Variants of a minibinder against a FeoA-like protein

The target is a ferrous iron transporter FeoA-like domain-containing protein from Pseudomonadota. Its binding site consists mainly of strands and adjoining loops, where exposed nonpolar side chains and backbone groups lie beside charged residues.

Target sequence: MMISPQPIDAASLPGQGPEAAHRPLGALHRGFSGHVFRILPAAHSNTLPAEEMERRLIELGFVEGARVAILHEGLFGRDPIAVRVNGATVALRRREAMAILVS

Starting binder sequence: GFTREEYIRIFEIFKKLFPEHAEEIDFWLKLAEGSKEFHNIMKAIVDFFYEASSEEFREEVDKIQ

Co-folded model of the target and the binder:
């Protein structure tokens, strides 16, 4: 039996937790494949409808654990992006996708 | 928002005004037609082009509403 205290690693420290280790989908490019970790809309928006944005993203299938992949990027490699989620293909503005943390 | 037919007309307007982008617009339309999230895809594209494109495109879209 290992009797040592729990090891301290980067994932358990403040500011080094799972949210800090995960990347926003909106910063990623075609070819990315991974899973939704969490929706954090407040980090990129100062507007009133942050809760509405979260609800809309959940309705599109962006729930914890959902498989996601970036299939296509719009003109000039930016907006909008085509994303596969839960067997559906949707389009997002990168600004919306910044609220979606993935691993 | 727009109906399915109105979105398709908006895409035709965009291709007419910007023929150099016609392949990209056709790609997005085919992607949307193959998705149960048709309205989400079409809205995302139209909203983007409404913001980023020309005043002429915005005026034409405004006439549909």
């Amino acid at each position: 039996m290992m009797i040592s205290p729990q090891p301290i690693d980067a994932a358990s420290l403040p500011g080094q937790g799972p949210e800090a280790a995960h990347r926003p989908l909106g910063a990623l490019h075609r070819g990315f494949s991974g899973h939704v970790f969490r929706i954090l809309p407040a980090a990129h928006s100062n507007t009133l409808p942050a809760e509405e944005m979260e609800r809309r993203l959940i309705e599109l299938g962006f729930v914890e654990g959902a498989r996601v992949a970036i299939l296509h990027e719009g003109l000039f490699g930016r907006d909008p992006i085509a994303v596969r989620v839960n067997g559906a293909t949707v389009a997002l503005r990168r600004r919306e996708a910044m609220a979606i943390l993935v691993s | 928002g727009f109906t399915r037919e109105e979105y398709i007309r908006i895409f035709e307007i965009f291709k007419k005004l910007f023929p150099e982008h016609a392949e990209e617009i056709d790609f997005w339309l085919k992607l949307a037609e193959g998705s149960k999230e048709f309205h989400n895809i079409m809205k995302a594209i139209v909203d983007f082009f409404y913001e980023a494109s020309s005043e002429e495109f915005r005026e034409e879209v405004d006439k549909i509403q």

The 65-residue binder meets the site chiefly through its second and third helices and the loop between them. These cover target strand residues H72 and T89 to A91, along with target loop residues such as L75, P80 and R93. All structures and binding effects described here are predicted rather than measured, and may be in error. The starting design serves as the first lead.

The mutation F27R replaces a phenylalanine in binder helix 2 that rests against target H72. With this change, the binder is predicted to bind far less readily. No reliable bound arrangement emerges, and a flexible, charged arginine is probably a poor substitute for a flat ring against the histidine.

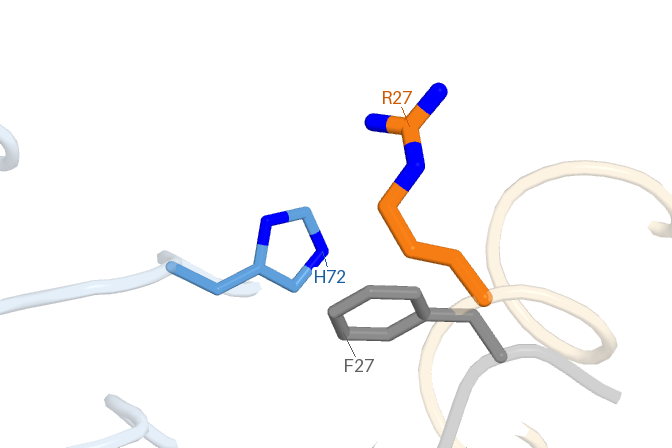
F27R is shown beside target H72, with the old side chain in gray, the new one in orange and the target in blue. Dashes in these pictures mark polar contacts in a single prediction; only those that persist from model to model count as bonds in the text.

Here I45W is examined, at a position in binder helix 3 that touches target P80. Modelled binding is greatly diminished relative to the current lead. The tryptophan still reaches P80, so the contacts do not explain the loss, although the large indole may fit badly in a space suited to isoleucine.

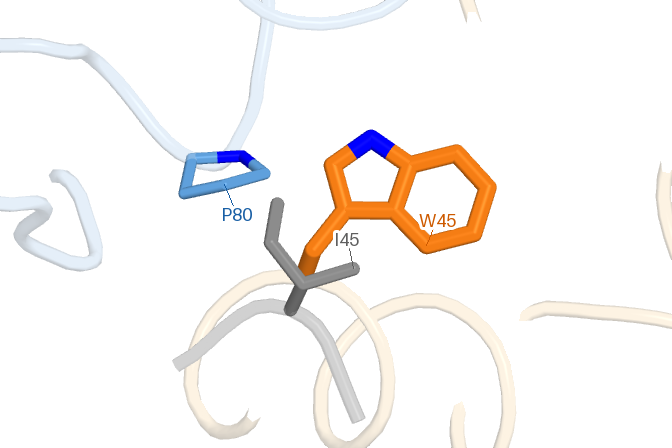
I45W is shown with target P80.

F27L exchanges the binder ring that lies on target H72 for a branched aliphatic group. With it in place, predicted binding falls. Leucine keeps the H72 contact, but binder L31 no longer touches target T89. Nonpolar character alone seems insufficient here, and the ring may help seat this part of helix 2.

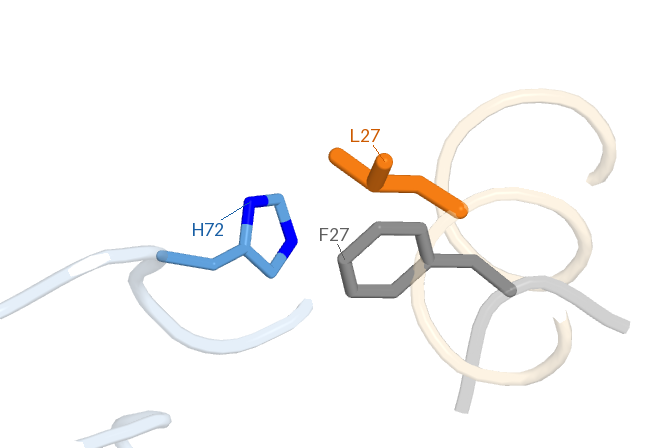
F27L is shown with target H72.

In binder helix 2, E24F removes a glutamate that hydrogen bonds to target H72 and lies against L75. Evaluation of this variant suggests much poorer binding than for the current lead. Its placement on the target is uncertain, plausibly because phenylalanine adds bulk and cannot accept the hydrogen bond as the carboxylate does.

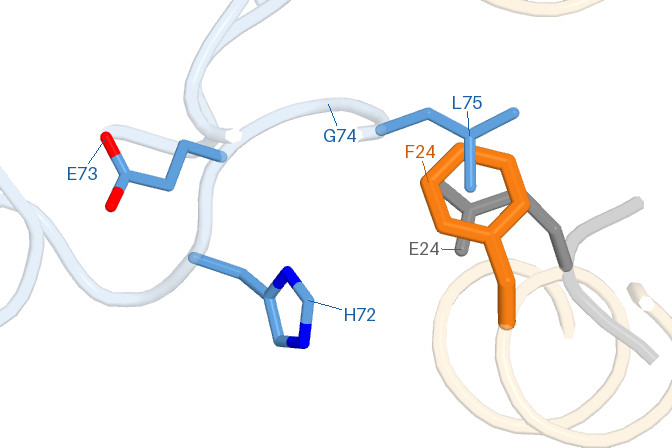
E24F is shown with target H72, E73, G74 and L75.

F48K alters a residue of binder helix 3 that contacts target D79, P80 and R93. Bearing this substitution, the binder is expected to bind far less strongly, and no well-defined complex is obtained. Lysine could in principle pair with D79, but burying its charge near P80 and the positive R93 probably costs more than such a pair would return.

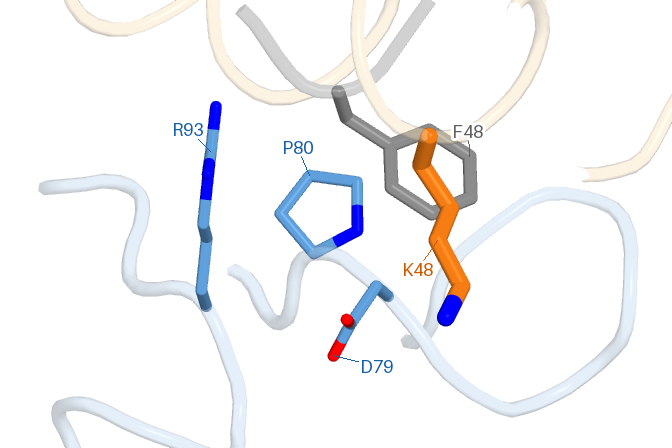
F48K is shown with target D79, P80 and R93.

E24Y puts tyrosine in place of the binder glutamate that engages target H72 and L75. The variant is predicted to underperform the current lead by a wide margin, and its contacts cannot be assigned with confidence. A hydroxyl therefore does not rescue a ring at this position, which suggests a need for the charge or slimmer shape of glutamate.

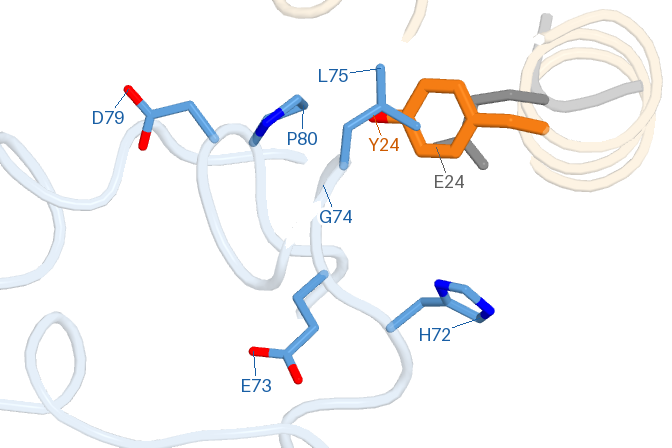
E24Y is shown with target H72 to L75, D79 and P80.

S35Y lies in the loop between binder helices 2 and 3, where serine hydrogen bonds to the backbone of target T89. The binder now associates far less readily in the prediction, with no dependable bound position. Serine makes its bond at short range, and the much longer tyrosine probably cannot do so without displacing the loop.

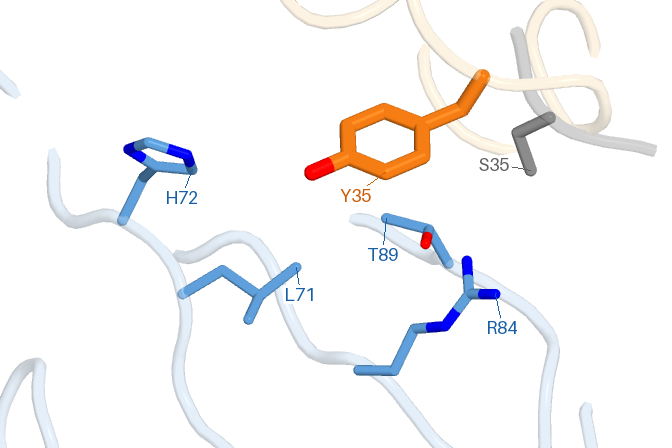
S35Y is shown with target L71, H72, R84 and T89.

W28L shrinks the tryptophan in binder helix 2 that spans target H72, P80, I81 and A82. Computed binding is sharply diminished, and the starting design remains the lead. The variant finds no convincing fit, most likely because leucine cannot cover the broad patch occupied by the indole.

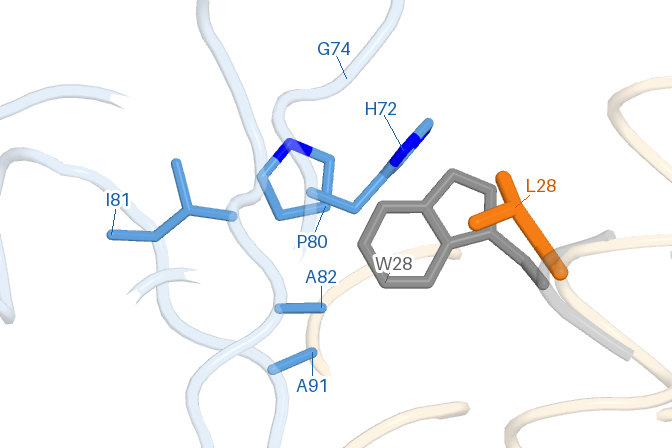
W28L, laid onto the pose of the earlier design, is shown with target H72, G74, P80, I81, A82 and A91.

A52N changes an alanine in binder helix 3 that has no consistent contact with the target. With asparagine in place, predicted binding rises. N52 only grazes target R93, while binder F49 shifts from target L75 to F76. The benefit may come from a small adjustment of the helix against this loop more than from any direct interaction. A52N is carried forward in the new lead.

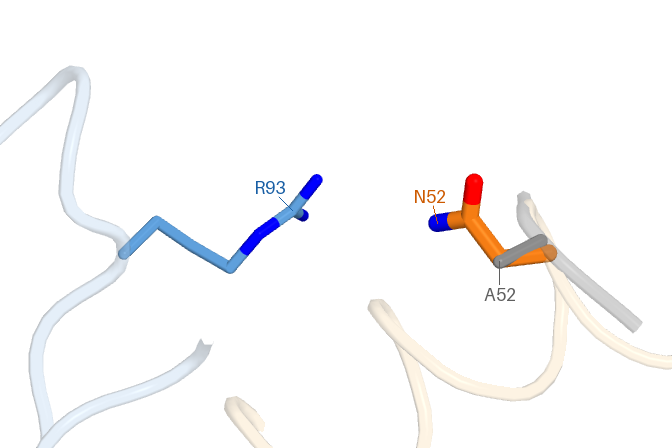
A52N is shown with target R93.

On this background, F27Y adds a hydroxyl to the binder ring that rests on target H72. The calculation suggests poorer binding than for the current lead, and F27 is kept. Tyrosine preserves the H72 contact and binder F49 regains target L75, so the contacts offer no clear reason for the decline.

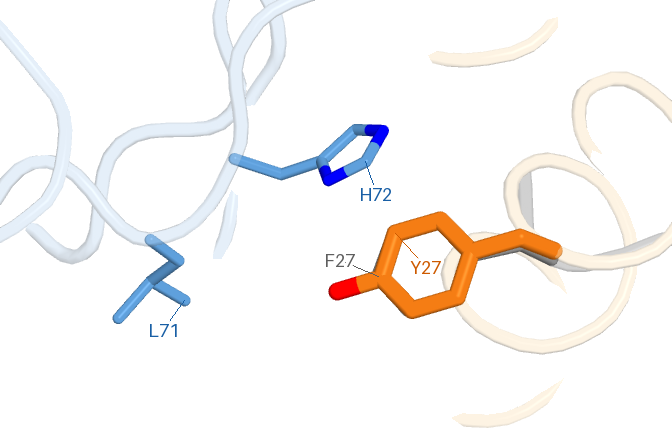
F27Y is shown with target L71 and H72.

E37H replaces a glutamate in the binder loop that touches target V90. Bearing this mutation, the binder is predicted to bind more strongly than the current lead. Histidine retains V90 and also reaches L60 on a target helix. A largely neutral ring probably suits these two nonpolar side chains better than a carboxylate does. The lead now carries E37H and A52N.

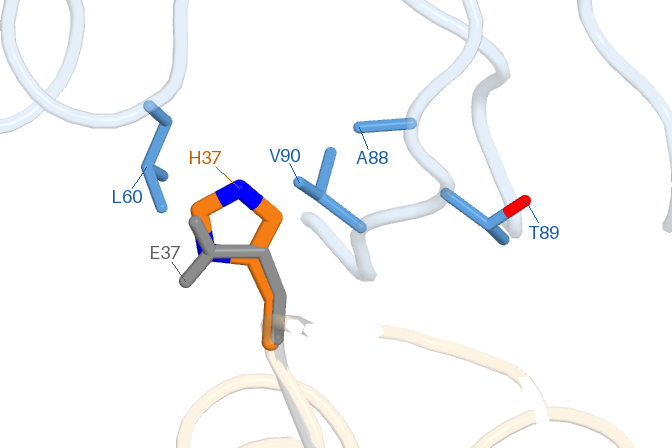
E37H is shown with target L60, A88, T89 and V90.

F48V shortens the binder side chain that, in the current lead, contacts target F76, D79, P80 and R93. As modelled, the variant outperforms that lead. Valine keeps the same partners, and binder N52 and S53 now settle against target F76, although binder W28 loses target I81. A smaller nonpolar group may let helix 3 approach the loop more closely, without the charge that lysine introduces. F48V is carried forward with E37H and A52N.

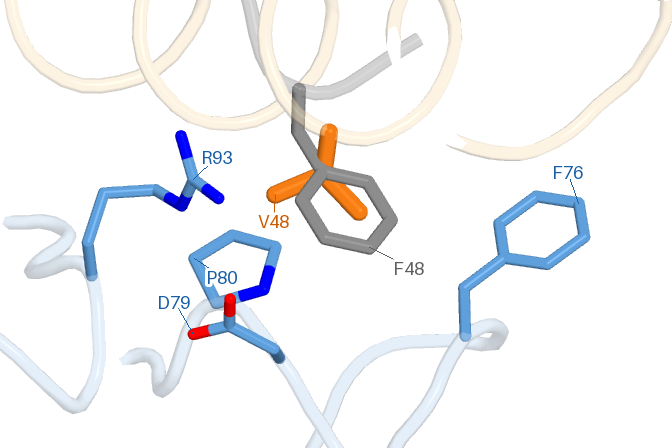
F48V is shown with target F76, D79, P80 and R93.

I45L swaps the binder isoleucine on target P80 for its isomer. The binder is expected to bind about as before, and the lead is unchanged. Leucine also rests on P80. Together with the tryptophan variant, this suggests that a moderate size matters more here than where the side chain branches.

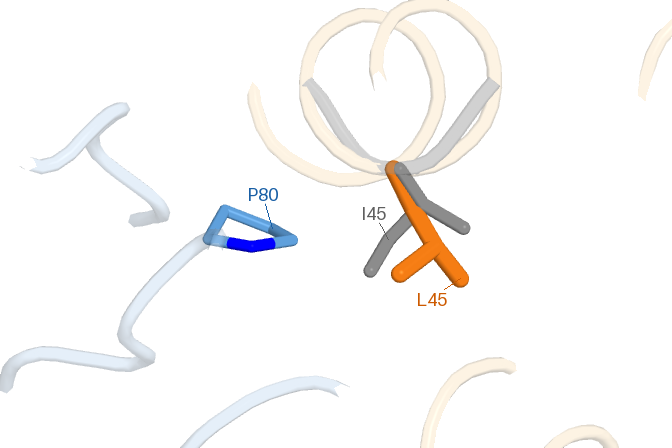
I45L is shown with target P80.

Here F27Y is examined in the current lead, where binder F27 still lies against target H72. Predicted binding is essentially unaffected, and the mutation is not adopted. The H72 contact persists, while a salt bridge that the lead forms between binder E51 and target R95 is lost. The cost of tyrosine seems to depend on the rest of the interface, though the contacts do not show why.

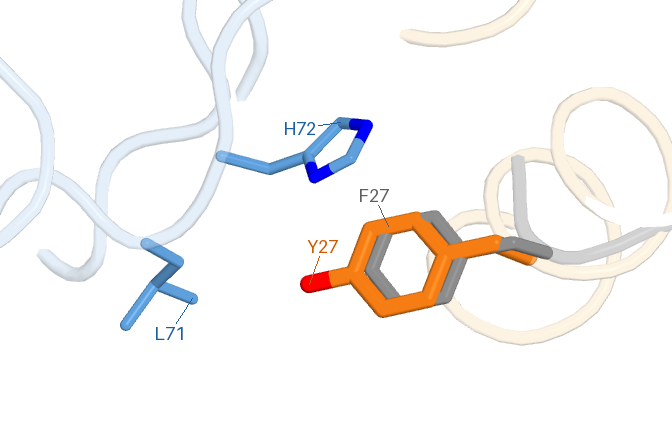
F27Y is shown beside target L71 and H72.

N52S shortens the asparagine in binder helix 3 that now touches target F76. With serine in place, computed binding stays roughly level, and N52 is retained. Serine also meets F76, while binder S35 loses its packing against target T89. Either small polar residue appears adequate at position 52.

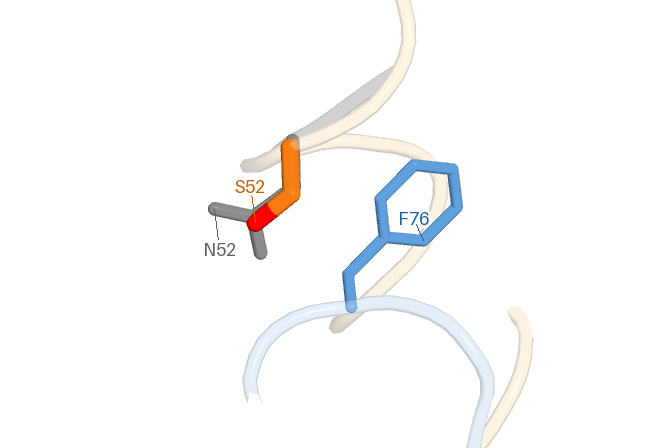
N52S is shown with target F76.

S53G removes the side chain of the neighboring binder serine, which also touches target F76. The prediction suggests little change in binding, and the lead stands. Glycine makes no persistent contact with the target, implying that the serine contact contributes little.

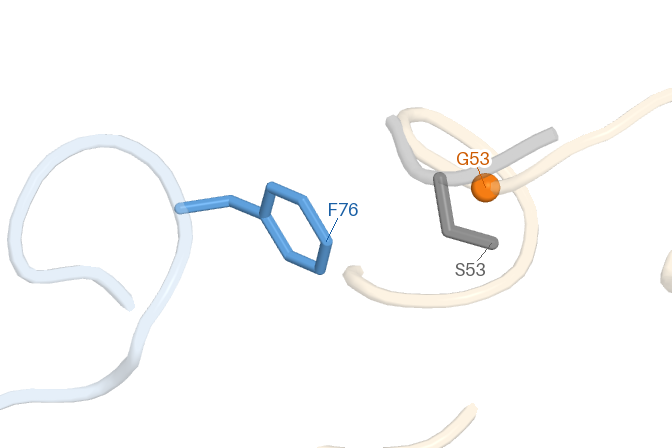
S53G is shown with target F76.

The best design overall combines E37H, F48V and A52N. Its predicted binding is far better than that of the starting design, and its interface is modelled with confidence.

Final binder sequence: GFTREEYIRIFEIFKKLFPEHAEEIDFWLKLAEGSKHFHNIMKAIVDVFYENSSEEFREEVDKIQ

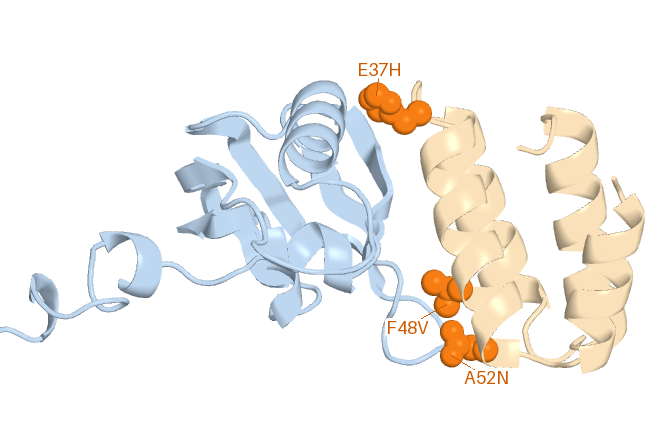
The whole final complex is shown with the target in pale blue, the binder in pale orange and the side chains changed by E37H, F48V and A52N as orange spheres.

The predictions favor a binder whose helix 2 surrounds target H72 with a hydrogen-bonding glutamate at position 24, phenylalanine at 27 and a tryptophan at 28 that extends to target P80 and A82. In the binder loop they favor serine at 35, bonded to the backbone of target T89, and histidine over glutamate at 37, against target L60 and V90. Helix 3 does best with compact nonpolar residues near target P80, namely isoleucine or leucine at 45 and valine at 48, and with asparagine or serine at 52 beside target F76. Position 53 tolerates glycine. Binder N40, I41, F49 and E51 also contribute hydrogen bonding, packing or salt bridges, but their preferences are untested. The changes to avoid, on these predictions, are positive charge at 27 or 48, bulky aromatic rings at 24, 35 or 45, and leucine in place of the rings at 27 and 28.